The target is the cellobiose-specific IIA component of the PTS system from Bacillota.

Target sequence: MDKLEQLAFELISNSGSARSHSFEALKLAKEGKIDQANEKIAIAREEILKAHKIQTQLIQKEANGDKIEVNILFIHAQDHLMTSILANDLIQEIIYMQEEINNFKK

Starting minibinder sequence: SRYDEIARELSRELLVLYDEFENIGDDEDAYQALIAKDEALADKVAAVAAGADPDNLQFLGFLKNFAAALAPHISVLRYRIARLRRQ

Computed backbone of the complex, before any changes:
Amino acid sequence: MDKLEQLAFELISNSGSARSHSFEALKLAKEGKIDQANEKIAIAREEILKAHKIQTQLIQKEANGDKIEVNILFIHAQDHLMTSILANDLIQEIIYMQEEINNFKK
Amino acid sequence: SRYDEIARELSRELLVLYDEFENIGDDEDAYQALIAKDEALADKVAAVAAGADPDNLQFLGFLKNFAAALAPHISVLRYRIARLRRQ
């Protein structure tokens, strides 16, 4: 497995885990467990940061003149990362809304 | 090539912002200032993409990768601001 292919699979893996933790956080928030939901969101953000550090390696190579050949698998991996970031961001906003709803319950 | 030089320049600019993020204090004004720099770099990428040869798929792929590398910065900084405002 070449280097770029390995990095693509690592991007997919970290992105998928972050997305899973984000949806676990949503489930916890709907159960009224806001503190636990926020802990899961933090874990998801750490996993997104791990995927981001993989991309940093590629950016560093490009900065040093070591061209990276882009292929469809790598582009697909980037889509996983972007969708995971979007899911995490939207779920964070839903958690804020759920917390507000919980505060209105008398 | 010219695209190679542009890619190196963009990459170095992003690495400066990464370093700034690693050393940033837990301060809303600092987070907002760094977001402004991230957004300015995103605007620069959009301008570069608009002027790029649409048949240069490798350079366009680089720009997509670069955008994916930039987006987490803005997301995390906005999260940190939201956290500070809720304290």

Nothing here has been assayed; all structures and effects on binding are a model's predictions.

## Asp4 to Phe

Replacing binder Asp4 with Phe gives weaker computed binding than the starting design, which remains the parent, the best design so far. Asp4, in helix 1, forms a salt bridge with target Lys67. Phe cannot supply that charge, a plausible cause, although the candidate has no reliable pose.

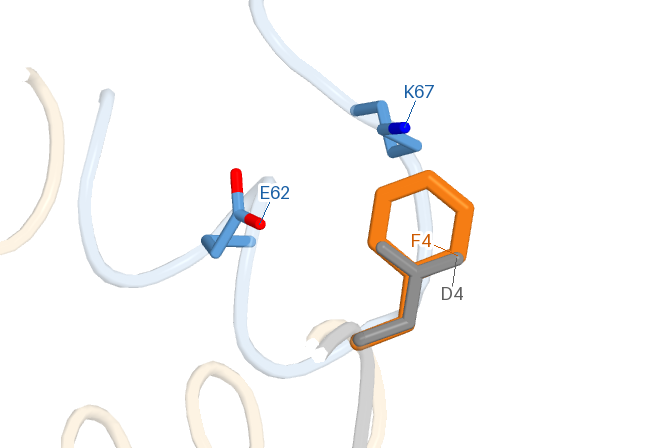
Asp4 to Phe on the parent's pose, with the old side chain gray, the new one orange, and target Glu62 and Lys67 blue. In every panel, a dashed line is a polar contact in that particular model; the discussion ignores those that don't recur across predictions.

## Ala7 to Ile

Predicted binding by the Ala7 to Ile candidate trails that of the parent. Ala7, in helix 1, only grazes target Glu62. A branched side chain may crowd this spot, but the modelled placement is too uncertain to tell.

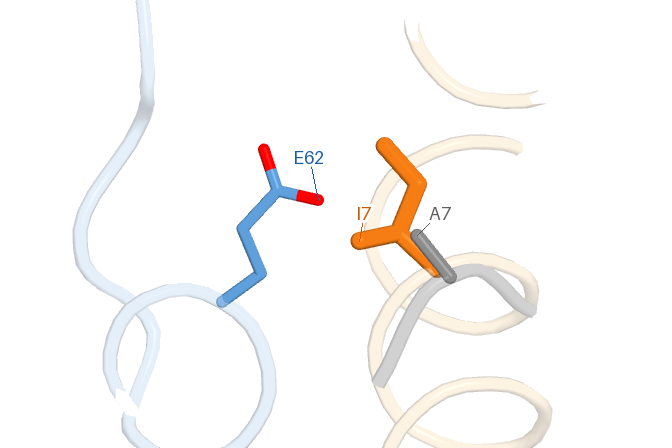
Ala7 to Ile, with target Glu62.

## Leu15 to Ser and Ala68 to Glu

Per the model, replacing Leu15 with Ser and Ala68 with Glu moves binding downward. In the parent, Leu15 of helix 1 rests against target Ile59 and Gln60, and Ala68 of helix 3 against target Gln78 and Met82. Lost hydrophobic contact or a partly buried charge could be responsible; the candidate's own contacts are unresolved.

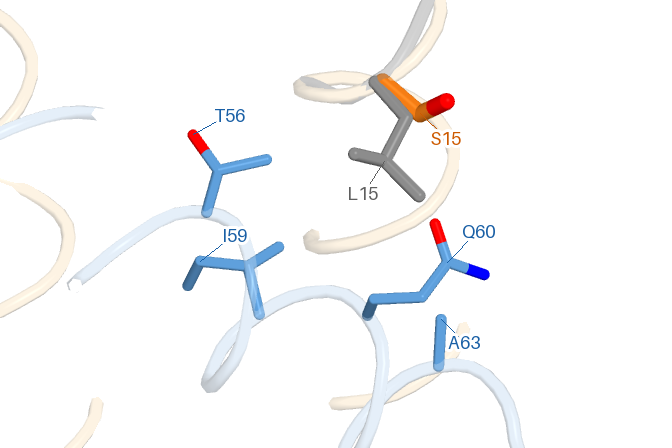
Leu15 to Ser on the parent's pose, with target Thr56, Ile59, Gln60 and Ala63.

## Asn65 to Leu

Versus the parent, the Asn65 to Leu candidate is predicted to bind far better. Asn65, in helix 3, touches target Phe74 and hydrogen-bonds to target Gln78. Leu gives up that bond but keeps both neighbors and reaches target Leu58 and Ile59, suggesting that this largely nonpolar patch prefers a hydrocarbon side chain. This candidate becomes the parent.

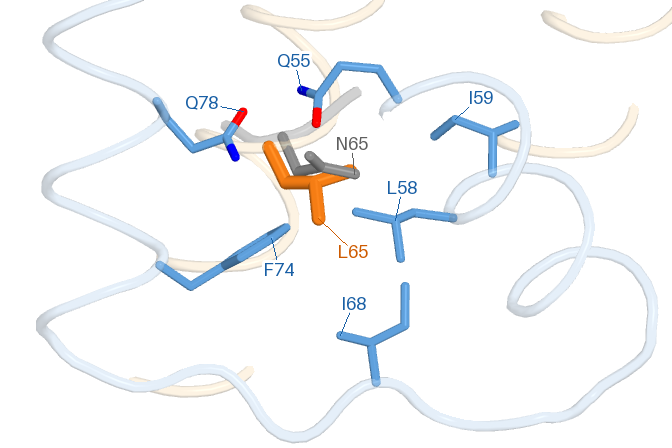
Asn65 to Leu, with target Leu58, Ile59, Phe74 and Gln78.

## Ala69 to Thr

Ala69 to Thr is predicted to be strongly unfavorable for binding. Ala69, a helical turn beyond Leu65, sits against target Ile59. The candidate cannot be placed reliably, perhaps because branched Thr needs more room than this site offers.

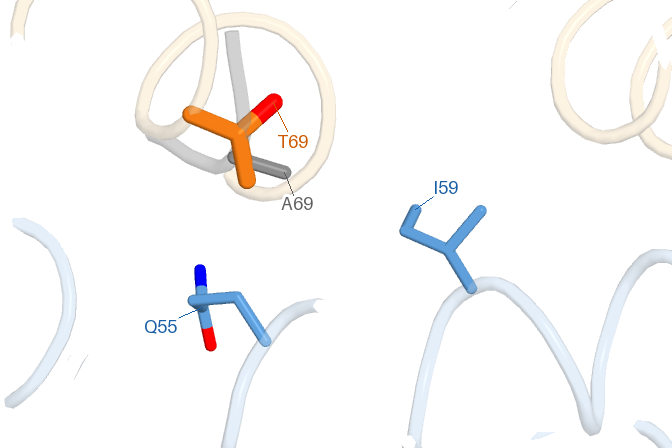
Ala69 to Thr on the parent's pose, with target Gln55 and Ile59.

## Gln58 to Lys

Much weaker binding is computed for Gln58 to Lys. Gln58, in helix 3, hydrogen-bonds to the backbone of Val70 in a target loop. An amide can both donate and accept hydrogen bonds, whereas Lys only donates and adds a charge. That may explain the loss, though no dependable pose emerges.

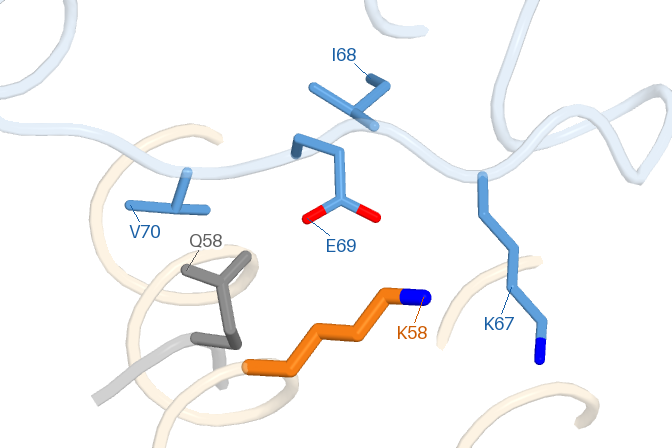
Gln58 to Lys, with target Lys67, Ile68, Glu69 and Val70.

## Pro72 to Tyr

Modelled binding by the Pro72 to Tyr candidate far surpasses that of the parent. Pro72 contacts target His52 and Ile85; Tyr keeps these and extends to target Ile48 and Leu49. The ring probably helps by covering more hydrophobic surface, and removing proline may also steady helix 3. Tyr72 is carried forward.

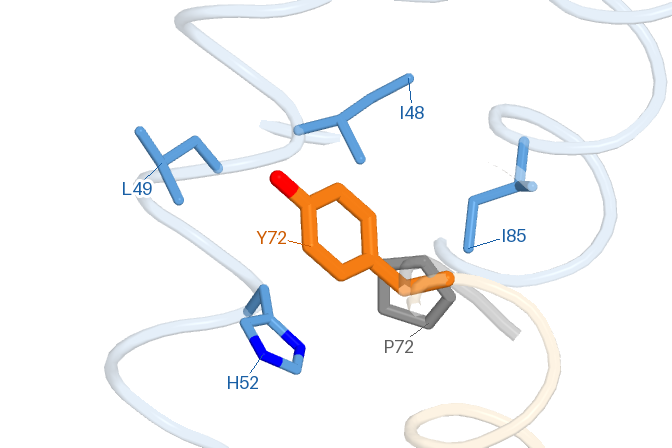
Pro72 to Tyr, with target Ile48, Leu49, His52 and Ile85.

## Ser75 to Arg

In the model, binding falls sharply after Ser75 to Arg. Ser75, in helix 3, hydrogen-bonds to target Arg45 and Asp89. Arg makes a salt bridge with Asp89 but loses Arg45, while binder Lys64 and Leu65 also shed contacts. The new charge pair apparently cannot offset the disturbance from a long side chain.

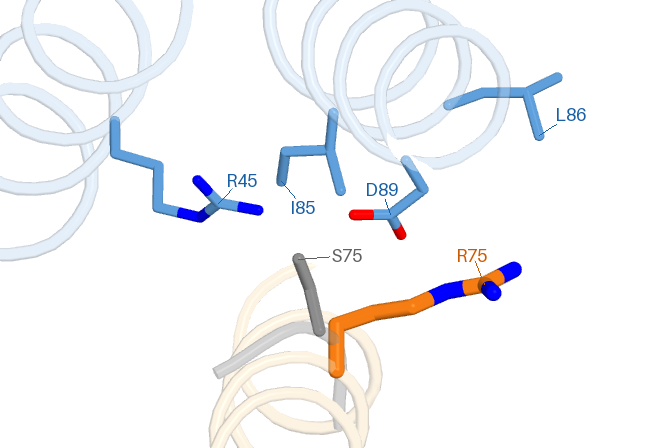
Ser75 to Arg, with target Arg45, Ile85 and Asp89.

## Gln58 to Phe and Leu65 to Phe

With Gln58 to Phe and Leu65 to Phe, the candidate is expected to bind far worse than the parent. Phe58 loses hold of the target loop. Phe65 touches target Gln55 in place of the patch around Leu58, Ile59 and Phe74. Either ring may fit poorly, and their effects cannot be separated.

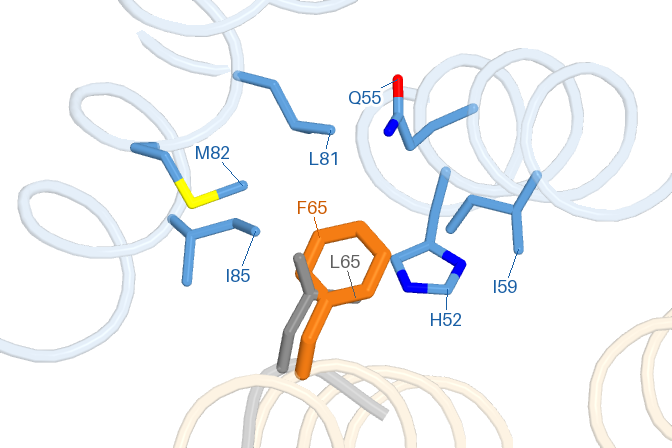
Leu65 to Phe, with the parent laid onto the new pose beside target Gln55, Ile59 and Met82.

## Ala68 to Asn and Val76 to Glu

Together, Ala68 to Asn and Val76 to Glu are favorable for predicted binding. Asn68 keeps alanine's contact with target Met82 and adds hydrogen bonds to the side chain and backbone of target Gln78. Farther along helix 3, Glu76 forms a salt bridge with target Arg45, which Val hardly reaches. Either polar pairing could drive the gain, and both replacements enter the parent.

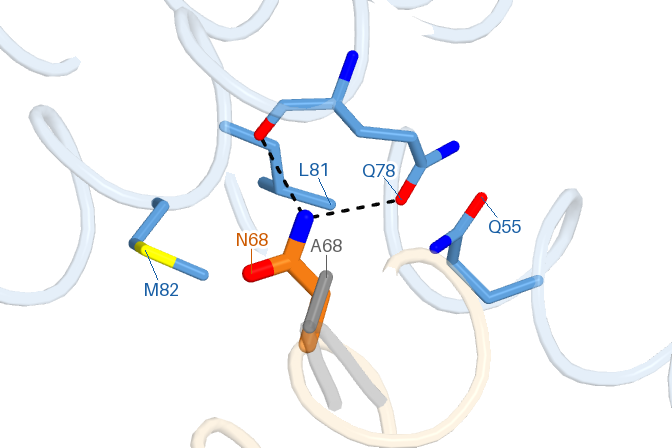
Ala68 to Asn, with target Gln55, Gln78, Leu81 and Met82.

## Arg86 to Glu

Computed binding is essentially unaltered by Arg86 to Glu. At this end of helix 3, neither side chain holds a persistent target contact in this comparison, which may be why reversing the charge matters little. The parent keeps Arg86.

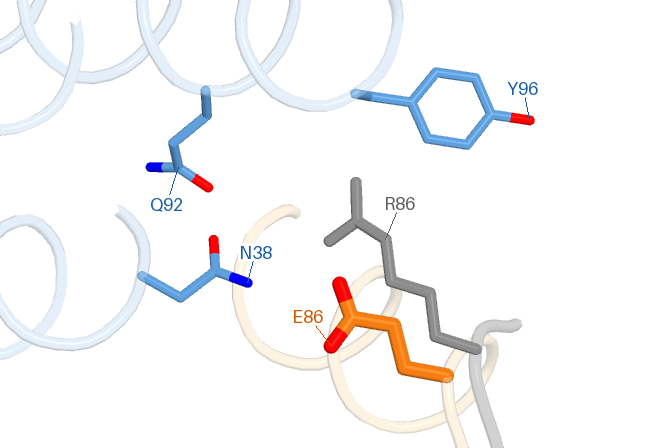
Arg86 to Glu, with target Asn38, Gln92 and Tyr96.

## Glu76 to Pro

Predicted binding by the Glu76 to Pro candidate falls short of the parent's. The salt bridge to target Arg45 disappears, and binder Tyr79 loses contact with target Gln92. This suggests the charge pair is useful, although proline may also distort helix 3.

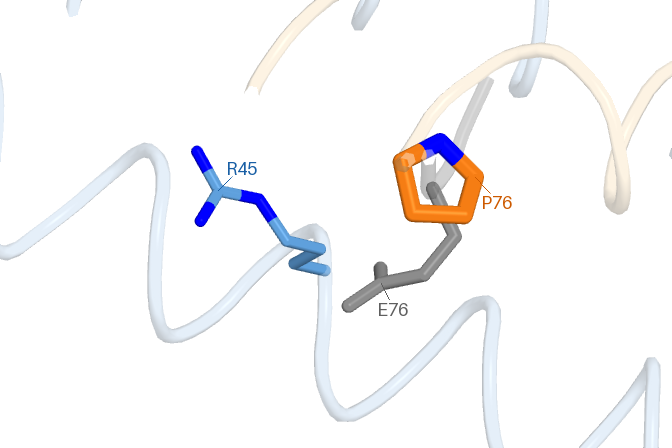
Glu76 to Pro, with target Arg45.

## Lys64 to His

Per the model, Lys64 to His moves binding neither appreciably up nor down. Both side chains reach from helix 3 to target Ile75 and Gln78. His trades the salt bridge with target Asp79 for a hydrogen bond, apparently an adequate substitute. Lys64 stays in the parent.

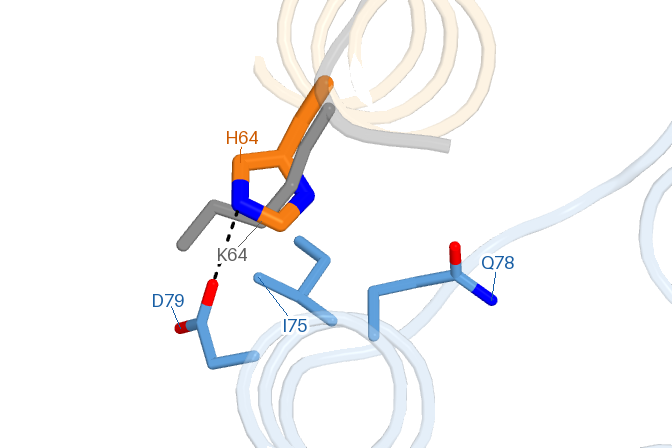
Lys64 to His, with target Ile75, Gln78 and Asp79.

## Gln58 to Asn

Versus the parent, the Gln58 to Asn candidate is predicted to bind about equally well. The shorter amide still hydrogen-bonds to the backbone of target Val70 and adds that of target Ile68. The amide seems to matter more than its reach. Gln58 is retained.

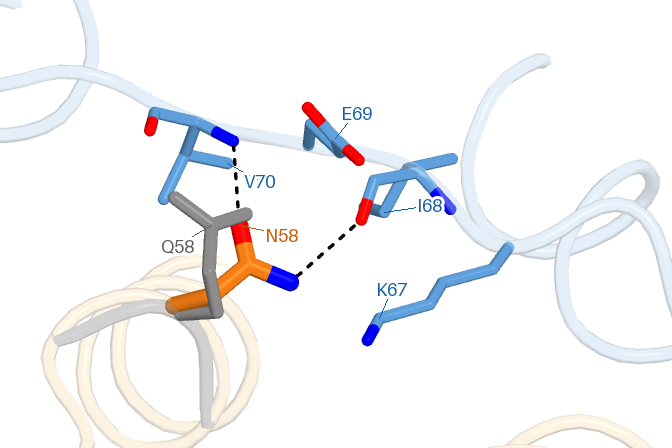
Gln58 to Asn, with target Ile68, Glu69 and Val70.

## Tyr18 to Ser and Phe62 to Ile

The pairing of Tyr18 to Ser with Phe62 to Ile is modelled as favorable for binding. In helix 1, Tyr18 lies against target His52 and Thr56, whereas Ser only brushes Thr56. In helix 3, Ile62 keeps the contact with target Glu62 and adds target Ile68 and Val70. A closer fit to the loop may outweigh the lost tyrosine contacts, but neither replacement is tested alone. Both are carried forward.

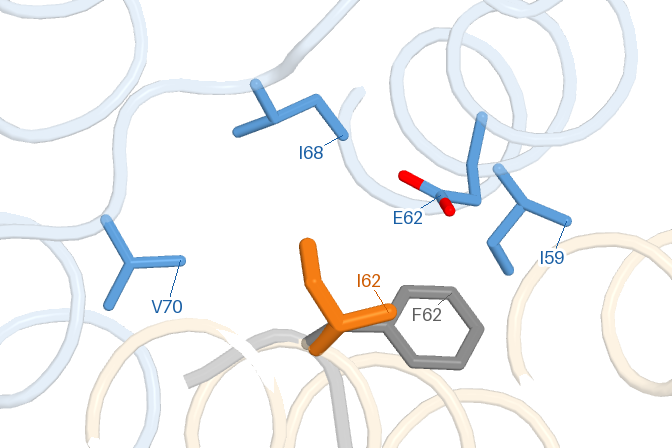
Phe62 to Ile, with target Ile59, Glu62, Ile68 and Val70.

## Phe66 to Trp and Ser75 to Asp

Weaker binding is computed for Phe66 to Trp with Ser75 to Asp, both in helix 3. Trp66 spreads from target Ile59 onto Leu58 and Glu62, while binder Ile62 loses its contact with that glutamate. Asp75 replaces serine's hydrogen bonds with a salt bridge to target Arg45 but sits near target Asp89. Charge repulsion, crowding by Trp, or both may be at work.

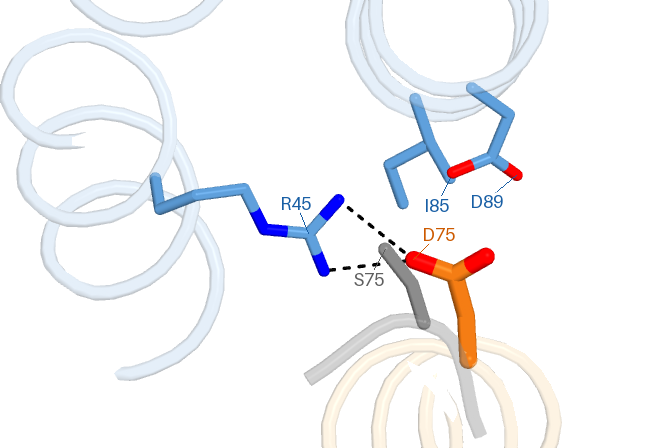
Ser75 to Asp, with target Arg45, Ile85 and Asp89.

## Asn68 to Leu and Ser75 to His

With Asn68 to Leu and Ser75 to His, predicted binding lags far behind the parent's. Leu68 still touches target Gln78 and Met82 but lacks asparagine's hydrogen bonds. His75 bonds to target Asp89 yet loses target Arg45. Either loss of polar contact along helix 3 could account for the drop.

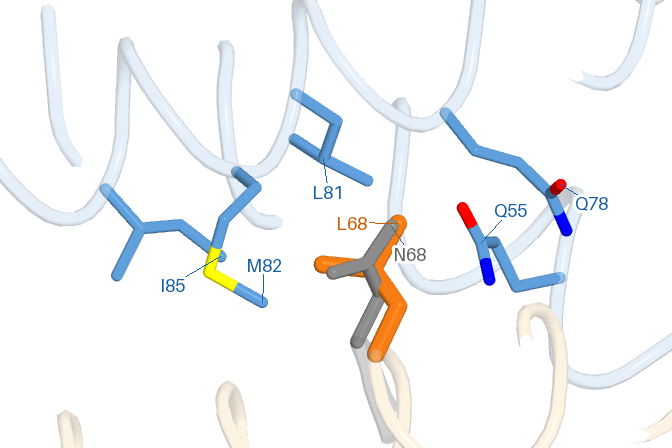
Asn68 to Leu, with target Gln78, Leu81 and Met82.

## What the target wants

The best design combines Tyr18 to Ser, Phe62 to Ile, Asn65 to Leu, Ala68 to Asn, Pro72 to Tyr and Val76 to Glu. It is predicted to bind far better than the start, through a confidently modelled interface.

Final sequence: SRYDEIARELSRELLVLSDEFENIGDDEDAYQALIAKDEALADKVAAVAAGADPDNLQFLGILKLFANALAYHISELRYRIARLRRQ

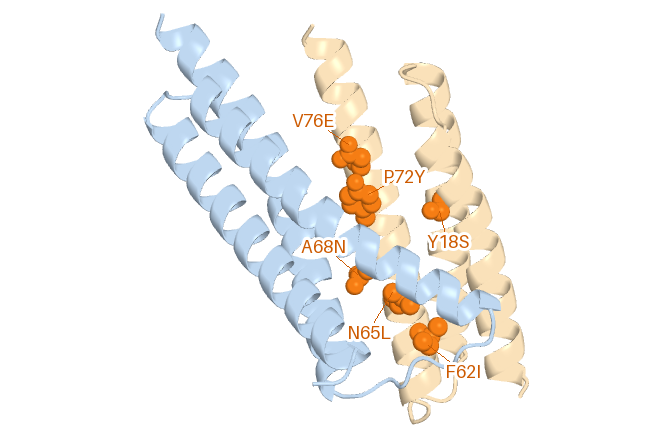
The final complex, with the target pale blue, the binder pale orange and side chains that differ from the start as orange spheres.

The predictions favor an interface carried by binder helix 3, supported by Leu14 and Leu15 of helix 1 against target Ile59. The clearest gains come from covering hydrophobic surface, with aliphatic Leu65 at target Leu58, Ile59 and Phe74, and aromatic Tyr72 at target Ile48 and Leu49.

Around these, the model prefers an amide at binder position 58 for the target loop's backbone, Lys or His at 64 for target Asp79, and a small hydroxyl at 75 between target Arg45 and Asp89. Binder Ile62 against the loop, Asn68 facing target Gln78 and Glu76 facing target Arg45 also appear useful, though each arrives in a paired replacement.

In the binder, the predictions argue against losing the acid at 4, enlarging Ala7 or Ala69 to branched residues, and placing Lys at 58, Arg at 75 or Pro at 76. Paired replacements also cast doubt on Phe at 58 or 65, Glu or Leu at 68, and Asp or His at 75.